Mutations in a helical minibinder against a DUF7344 protein

The starting design was an 84-residue, three-helix minibinder, modelled with its second and third helices lying against a DUF7344 domain-containing protein from Halobacteriales. Every structure and binding outcome here came from computation, not experiment.

Target sequence: MGDTANDGGQLLVDLLEFLDAVASETLLSTSDSVFKLLGDEQRRHLVLYLTEQDTVTPLSRVALEITSRCNDTPYTDITPAEQERTRFRLEQEHLPRLADYDILSWSYGDDMVEPIPKTPFGGKENEA

Starting binder sequence: MRRRRRIRRLMREIKKKYKKKLRELIKEAVENGKEEIVYRKLLRLLVEAIGEMIDSGFSSDEMLEVLVEAKEDLHEYIKKRLKQ

Folding the sequences together gives this model.
Amino acid sequence: MGDTANDGGQLLVDLLEFLDAVASETLLSTSDSVFKLLGDEQRRHLVLYLTEQDTVTPLSRVALEITSRCNDTPYTDITPAEQERTRFRLEQEHLPRLADYDILSWSYGDDMVEPIPKTPFGGKENEA
Amino acid sequence: MRRRRRIRRLMREIKKKYKKKLRELIKEAVENGKEEIVYRKLLRLLVEAIGEMIDSGFSSDEMLEVLVEAKEDLHEYIKKRLKQ
Repeated sequence: MGDTANDGGQLLVDLLEFLDAVASETLLSTSDSVFKLLGDEQRRHLVLYLTEQDTVTPLSRVALEITSRCNDTPYTDITPAEQERTRFRLEQEHLPRLADYDILSWSYGDDMVEPIPKTPFGGKENEA
Repeated sequence: MRRRRRIRRLMREIKKKYKKKLRELIKEAVENGKEEIVYRKLLRLLVEAIGEMIDSGFSSDEMLEVLVEAKEDLHEYIKKRLKQ
């Protein structure tokens, strides 16, 4: 009863506050970094995939999924060599880049990949 | 020349497409109240729109124009919904 009565309205207020915090000045100052980060097709698919996850995902699984999405190819048609090439790029380029922009934490030697937070750059609903 | 006309046409199409998707997301947010799902979908729409623009050859200024207008449209839509 109580949570249903105001949850939608409070969410809309929170979204307005978020949009106000992403003022035109903020958008201008960070846009080049965002556009560079999203300039690589593999990295865009990576970001989208990680926003869909709720828990850590094995790096090998991420590599398979990104290969599938980038090549529009079912998993059964992806060769181990293709998957290994994607895994190598994830380890050497994409994950370090996401970490450099504070999108996620990446530790060298980590075989698990964190999901991207559900609330961009500072959620209104803090999850403990 | 023809690039600029193509980009302006695509800008209109992208603005319309994502304006509709954002408004549907707001309607879902009101009905569901699951904030984390709404933010996840919002982020997804942002990445997809930027990717579509990058792949279409938009400059940074052209992409920024689209994003600013989308923010303004969404802001106005939310304010309107709050008054209802």

The interface was largely hydrophobic. On binder helix 2, Y39 lay against target L15 and P120, V47 against target L48, and I50 against target F35 and L38. Salt bridges joined binder R44 to target E52 and binder D55 to target R44. Helix 3 ran from target F35, met by binder S60, M63 and L67, to the leucine-rich face of the target's first helix, covered by binder L74, H75, I78 and L82.

Each step mutated the reference, meaning the best binder design up to that point.

Step 1. H75K was predicted to be neutral for binding. Histidine had rested on target L16 and L19 and hydrogen-bonded to target D20. Lysine still covered the leucines and formed a salt bridge with that aspartate, while binder L82 lost target L16. The charge pair may have been worth little more than the hydrogen bond it replaced. The starting design remained the reference.

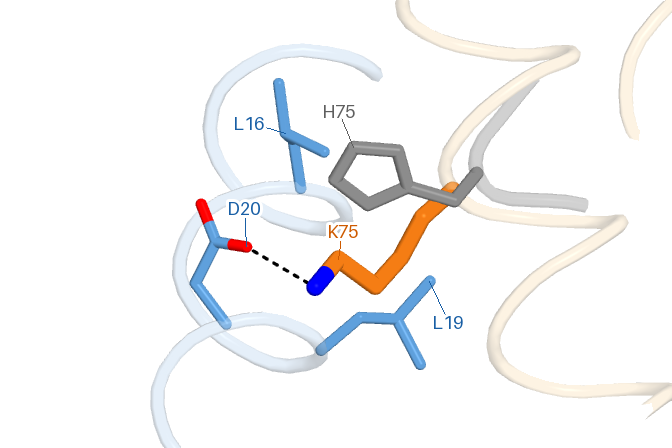
H75K beside target L16, L19 and D20, with the old side chain gray, the new one orange and target residues blue, as in all close-ups. Only one of the repeated predictions is pictured each time, with dashes for its possible hydrogen bonds; the text goes by what most predictions agree on, which may be fewer bonds.

Step 2. When L67F was introduced into the reference, predicted binding declined sharply. Leucine had leaned on target F35, whereas phenylalanine met target A23. Binder I50 also lost target F35, and binder H75 lost target L19 and its hydrogen bond to target D20, although new contacts formed elsewhere. The ring was probably too bulky for this site and disturbed its neighbours. Leucine was retained.

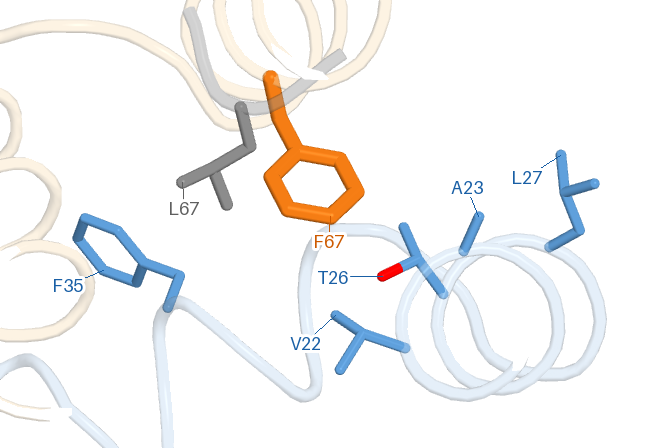
L67F with target V22, A23, T26, L27 and F35.

Step 3. For modelled binding, E36K/G51E/H75L was harmful, and the set was dropped. Binder E51 formed a salt bridge with target R44, but binder D55 lost its own, so the arginine merely changed partners. Binder K36 only grazed target K118, perhaps through charge repulsion, and binder L75 kept the leucine contacts without the hydrogen bond to target D20. This step alone could not apportion the loss.

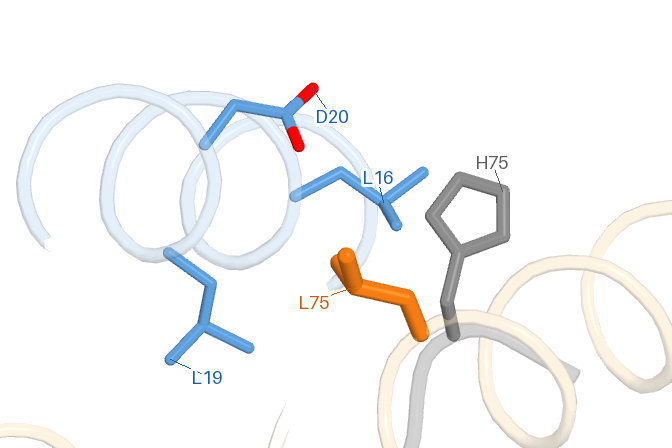
H75L with target L16, L19 and D20.

Step 4. The L64R/K71I variant was a stronger predicted binder than the reference and replaced it. At binder position 64, leucine had touched target L27 and L28. Arginine instead lay along target F35, hydrogen-bonded to target S31 and formed a salt bridge with target D32. Its long stem and charged tip plausibly suited a patch where an aromatic ring adjoined an acid. Binder I71 kept lysine's contact with target L19, but not those with target V22 and A23. The gain belonged to the pair.

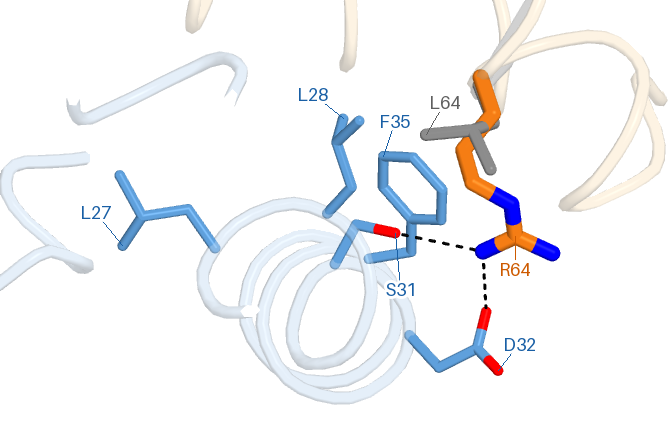
L64R with target L27, L28, S31, D32 and F35.

Step 5. E35Q/R44W/R81P was computed to be highly unfavorable for binding. The binder could not be placed reliably, so there were no new contacts to interpret. Binder E35 had sat against target L11, near the like charge of target D14. Tryptophan removed the charge that paired with target E52, and proline, lacking a backbone amide hydrogen, may have frayed helix 3. Either could have contributed, and none of the mutations was kept.

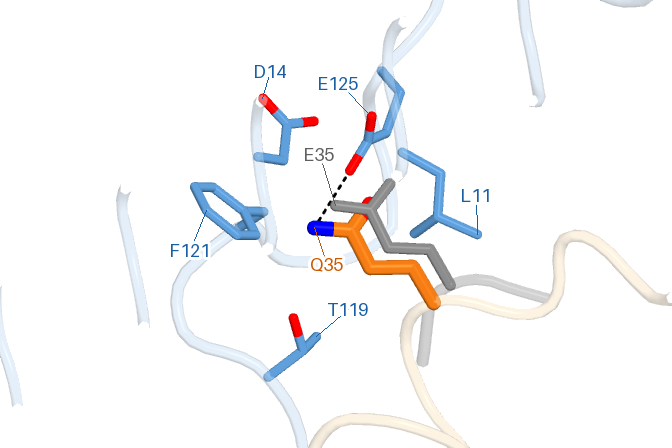
E35Q with target L11, D14, T119, F121 and E125.

Step 6. With H75L alone added to the reference, predicted binding held steady, and histidine stayed. Leucine touched target L19 and D20, giving up the hydrogen bond and the contact with target L16. That bond therefore seemed dispensable. The result also pointed to E36K or G51E as the source of the loss in step 3, though the reference had since changed.

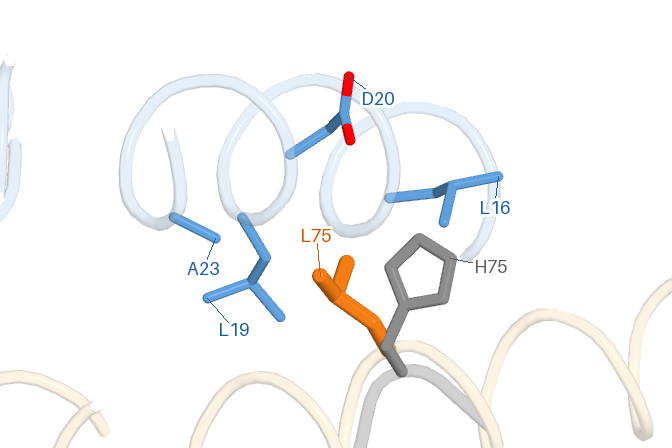
H75L with target L16, L19, D20 and A23.

Step 7. For computed binding, I26V was inconsequential and was not adopted. This helix 1 isoleucine had only brushed target L12 and L15, and valine brushed just the former. Trimming a side chain with so little contact presumably cost the interface almost nothing.

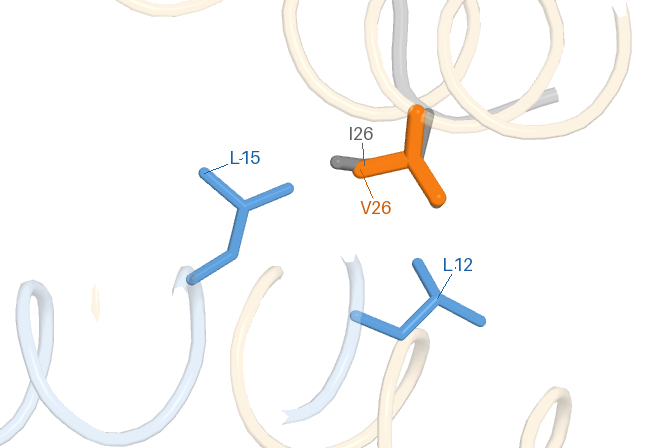
I26V with target L12 and L15.

Step 8. The S60F/M63F/I71P variant was predicted to bind far more weakly than the reference and was discarded. Modelling gave no trustworthy arrangement of the complex. Previously, binder S60 had hydrogen-bonded to target D32, both it and binder M63 had touched target F35, and binder I71 had met target L19. The added rings may have crowded target F35, and a mid-helix proline may have bent helix 3, but these effects could not be separated.

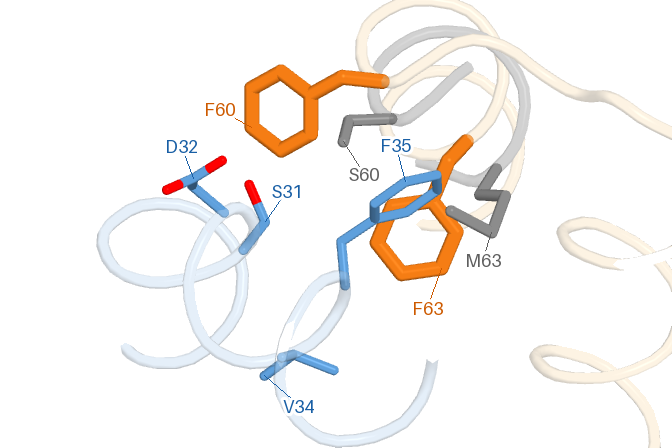
S60F/M63F with target S31, D32, V34 and F35.

Step 9. H75M was favorable for predicted binding and entered the reference. Methionine gave up histidine's hydrogen bond but lay across target L16, L19 and D20. Elsewhere, binder L42 gained target L19 and binder R64 hydrogen-bonded to the backbone of target T26, while binder L82 lost target L16. A flexible, uncharged chain may have fitted this leucine surface better than polar histidine, charged lysine or the shorter, branched leucine.

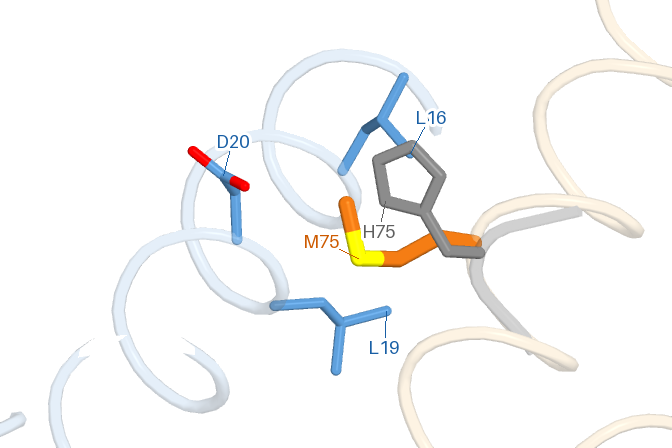
H75M with target L16, L19 and D20.

Step 10. When R64I was introduced, modelled binding declined, so arginine stayed. Isoleucine touched target S31 and F35 but could not reproduce the salt bridge with target D32 or the hydrogen bonds to target S31 and T26. Binder L67 and V68 also slipped off target T26. This single mutation suggested that arginine's reach and polar tip mattered here.

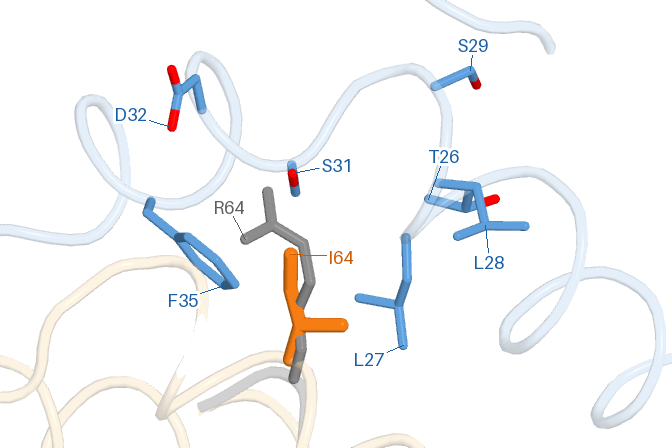
R64I with target T26, S31, D32, F35 and neighbours.

Step 11. For predicted binding, A29W/L43N/R64Y was very harmful and was rejected. Binder W29 spread over target G8, L11 and L12, where alanine had made scant contact. Binder N43 exchanged leucine's contact with target T51 for target P120 and a hydrogen bond to the backbone of target K118. Binder Y64 rested on target T26 and L27 without any of arginine's polar bonds. That loss echoed step 10, but the other mutations could have added to the damage.

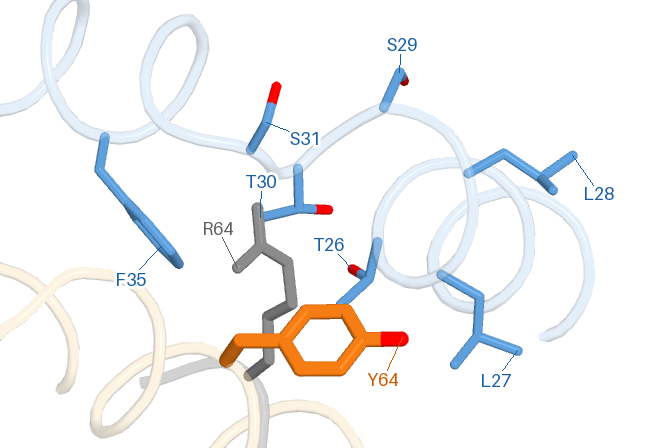
R64Y with target residues T26 to S31 and F35.

Step 12. The E31A/Y39F variant was about equal to the reference in computed binding and was not carried forward. Binder position 31 had no persistent target contact before or after. At binder position 39, phenylalanine kept target L15 and F18 and traded target P120 for D14, suggesting that the tyrosine hydroxyl contributed little.

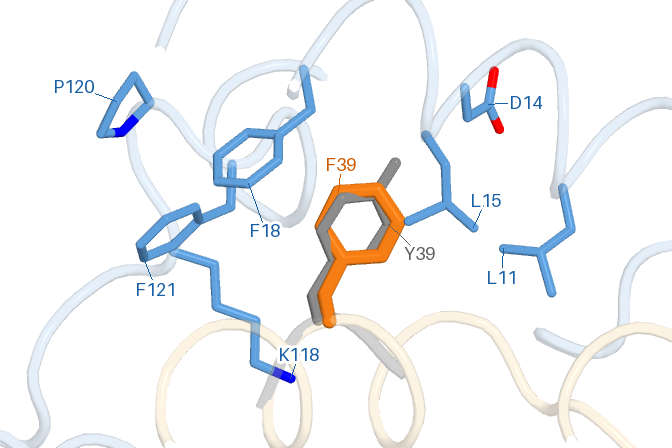
Y39F with target D14, L15, F18, P120 and neighbours.

Step 13. A29L was unfavorable for modelled binding, and alanine was kept. The larger helix 1 side chain made fuller contact with target L11, and binder I78 gained target L15. However, binder V38 lost target L15 and binder I71 lost target V22. Added bulk may have shifted the helices, though these exchanges did not clearly explain the decline.

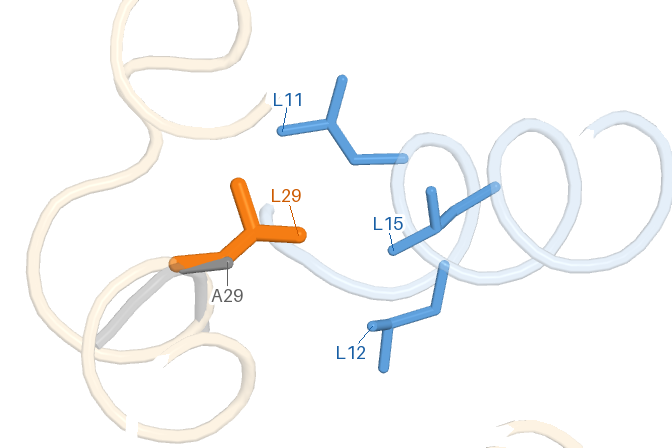
A29L with target L11, L12 and L15.

Step 14. When R64K/I71R was introduced, predicted binding held steady, leaving the reference unchanged. Binder K64 preserved the salt bridge with target D32 and the contact with target F35, while its backbone partner switched from target T26 to L28. Binder R71 still lay against target V22 and A23 and added hydrogen bonds to target S24 and the backbone of target L19 and V22. Lysine seemed a workable substitute at position 64, unless the mutations offset each other.

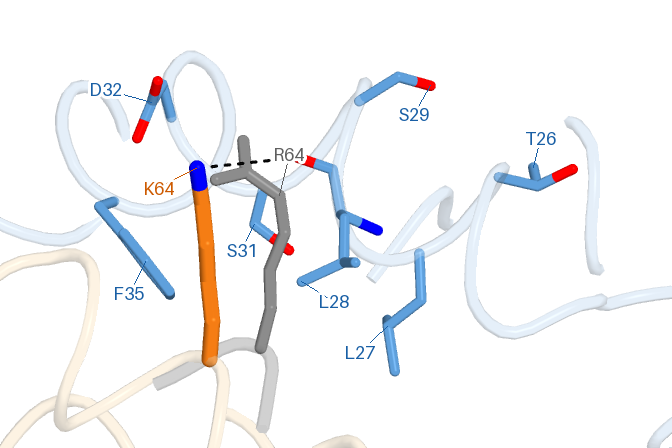
R64K with target T26, L28, S31, D32, F35 and neighbours.

Step 15. For computed binding, R44E/D55E/R64Y was severely harmful and was set aside. Binder E44 still touched target L48, but reversing the charge removed the salt bridge with target E52. Binder E55 maintained the pairing with target R44. Binder Y64 turned to target L27 and L28, abandoning target S31, D32 and F35. Losing positive partners for the target's acids was a likely cause, although no single mutation was isolated.

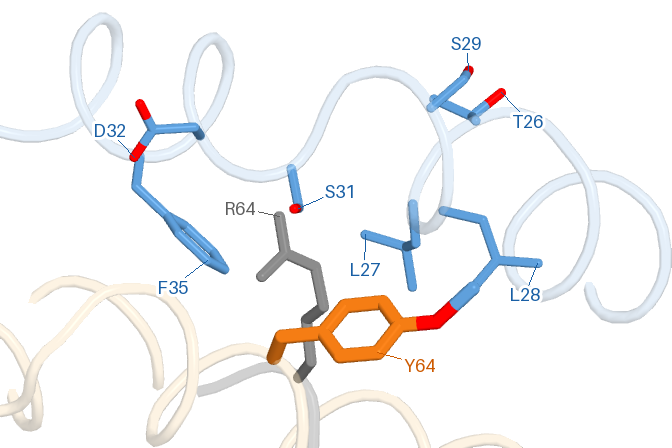
R64Y with target L27, L28, S31, D32, F35 and neighbours.

Step 16. The S60N/V68L/R81L variant was predicted to bind more strongly and became the reference. Like serine, binder N60 hydrogen-bonded to target D32 and touched target F35. Binder L68 kept target L27 and exchanged target T26 for A23, while binder L81 settled against target L12, which arginine had only skimmed. Binder L67 also gained target L27, though binder R64 lost its bond to target T26. Better hydrophobic coverage along helix 3 was a plausible explanation, but the credit went to the set.

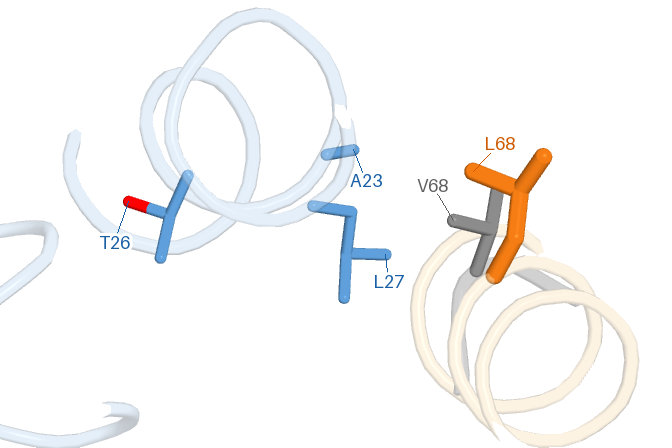
V68L with target A23, T26 and L27.

Step 17. N60L was strongly unfavorable for predicted binding, so asparagine remained. Leucine, similar in size, touched target D32 and F35 but could not donate a hydrogen bond. Covering a carboxylate with a nonpolar group probably deprived it of water without offering a replacement partner. Both serine and asparagine had supplied one.

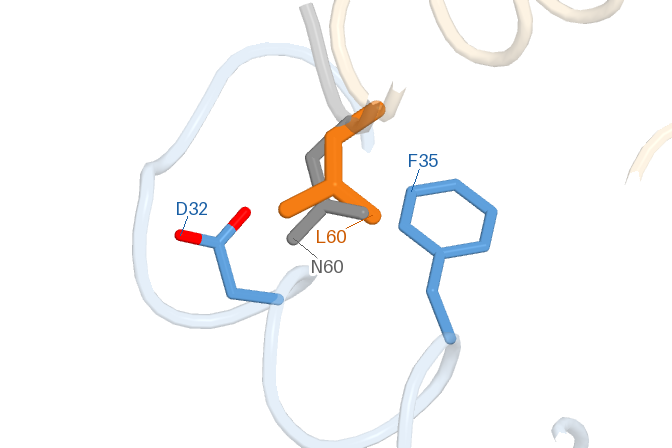
N60L with target D32 and F35.

Step 18. When D55Y/M75H/K79I was introduced, computed binding declined, and the reference stood. Binder Y55 lost the salt bridge with target R44 and found no lasting contact. Binder H75 regained the hydrogen bond to target D20, and binder I79 touched target L16 as lysine had. Undoing step 9 and removing the salt bridge were both plausible costs.

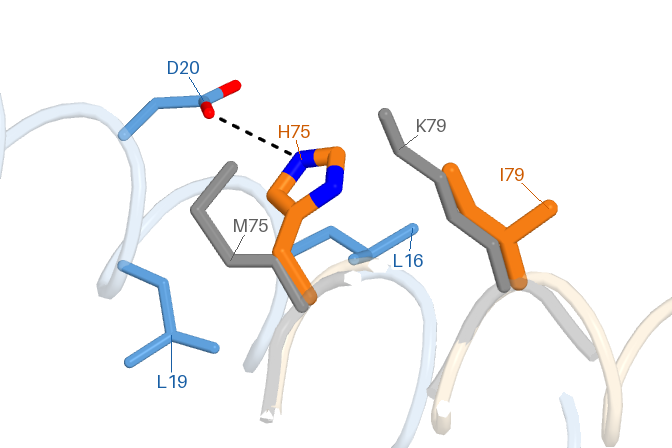
M75H/K79I with target L16, L19 and D20.

Step 19. For predicted binding, E36D was inconsequential, and glutamate was kept. This helix 2 residue had rested against target K118, close to the negative charge of target D54. The shorter aspartate hardly reached the lysine but no longer lay near the acid, so the changes may have cancelled or both been minor.

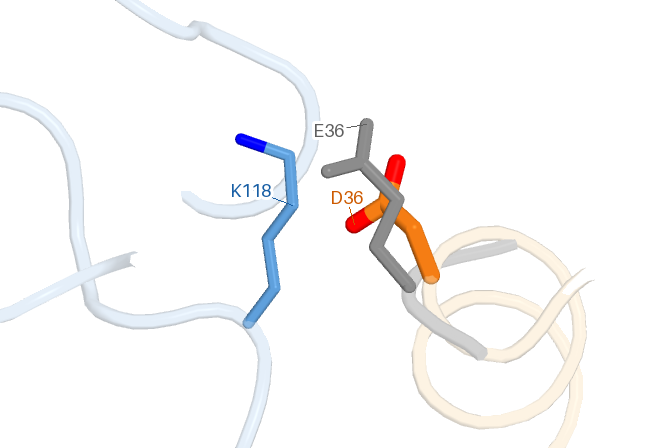
E36D with target K118.

The best design overall came from step 16 and carried S60N/L64R/V68L/K71I/H75M/R81L, all on helix 3. It was predicted to bind far better than the starting design, and its interface was modelled with confidence.

Final binder sequence: MRRRRRIRRLMREIKKKYKKKLRELIKEAVENGKEEIVYRKLLRLLVEAIGEMIDSGFSNDEMREVLLEAIEDLMEYIKKLLKQ

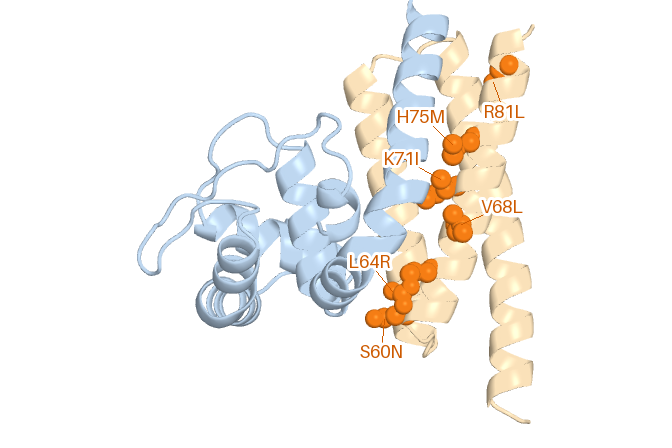
The final complex, with the target pale blue, the binder pale orange and side chains that differ from the start as orange spheres.

The predictions favored a long hydrophobic face with polar partners for target D32. The clearest needs were a hydrogen-bond donor at binder position 60, asparagine or serine, and a long positive side chain at 64, arginine or possibly lysine. Leucine suited binder position 67 beside target F35, and methionine did best at 75 over target L16 and L19, where a polar bond to target D20 brought no evident advantage. Binder L68, I71 and L81 appeared in improved designs, though only alongside other mutations. On helix 2, binder V47, I50 and I54 supplied nonpolar contacts but were never varied, and either tyrosine or phenylalanine served at 39. Combined mutations tentatively supported keeping binder R44 opposite target E52 and an acid at binder position 55 opposite target R44.

The predictions disfavored nonpolar replacements at binder positions 60 and 64, phenylalanine at 67 and extra bulk at 29. Tyrosine at 64 and prolines in helix 3 occurred only in combinations, all predicted to bind far worse, and so also looked best avoided.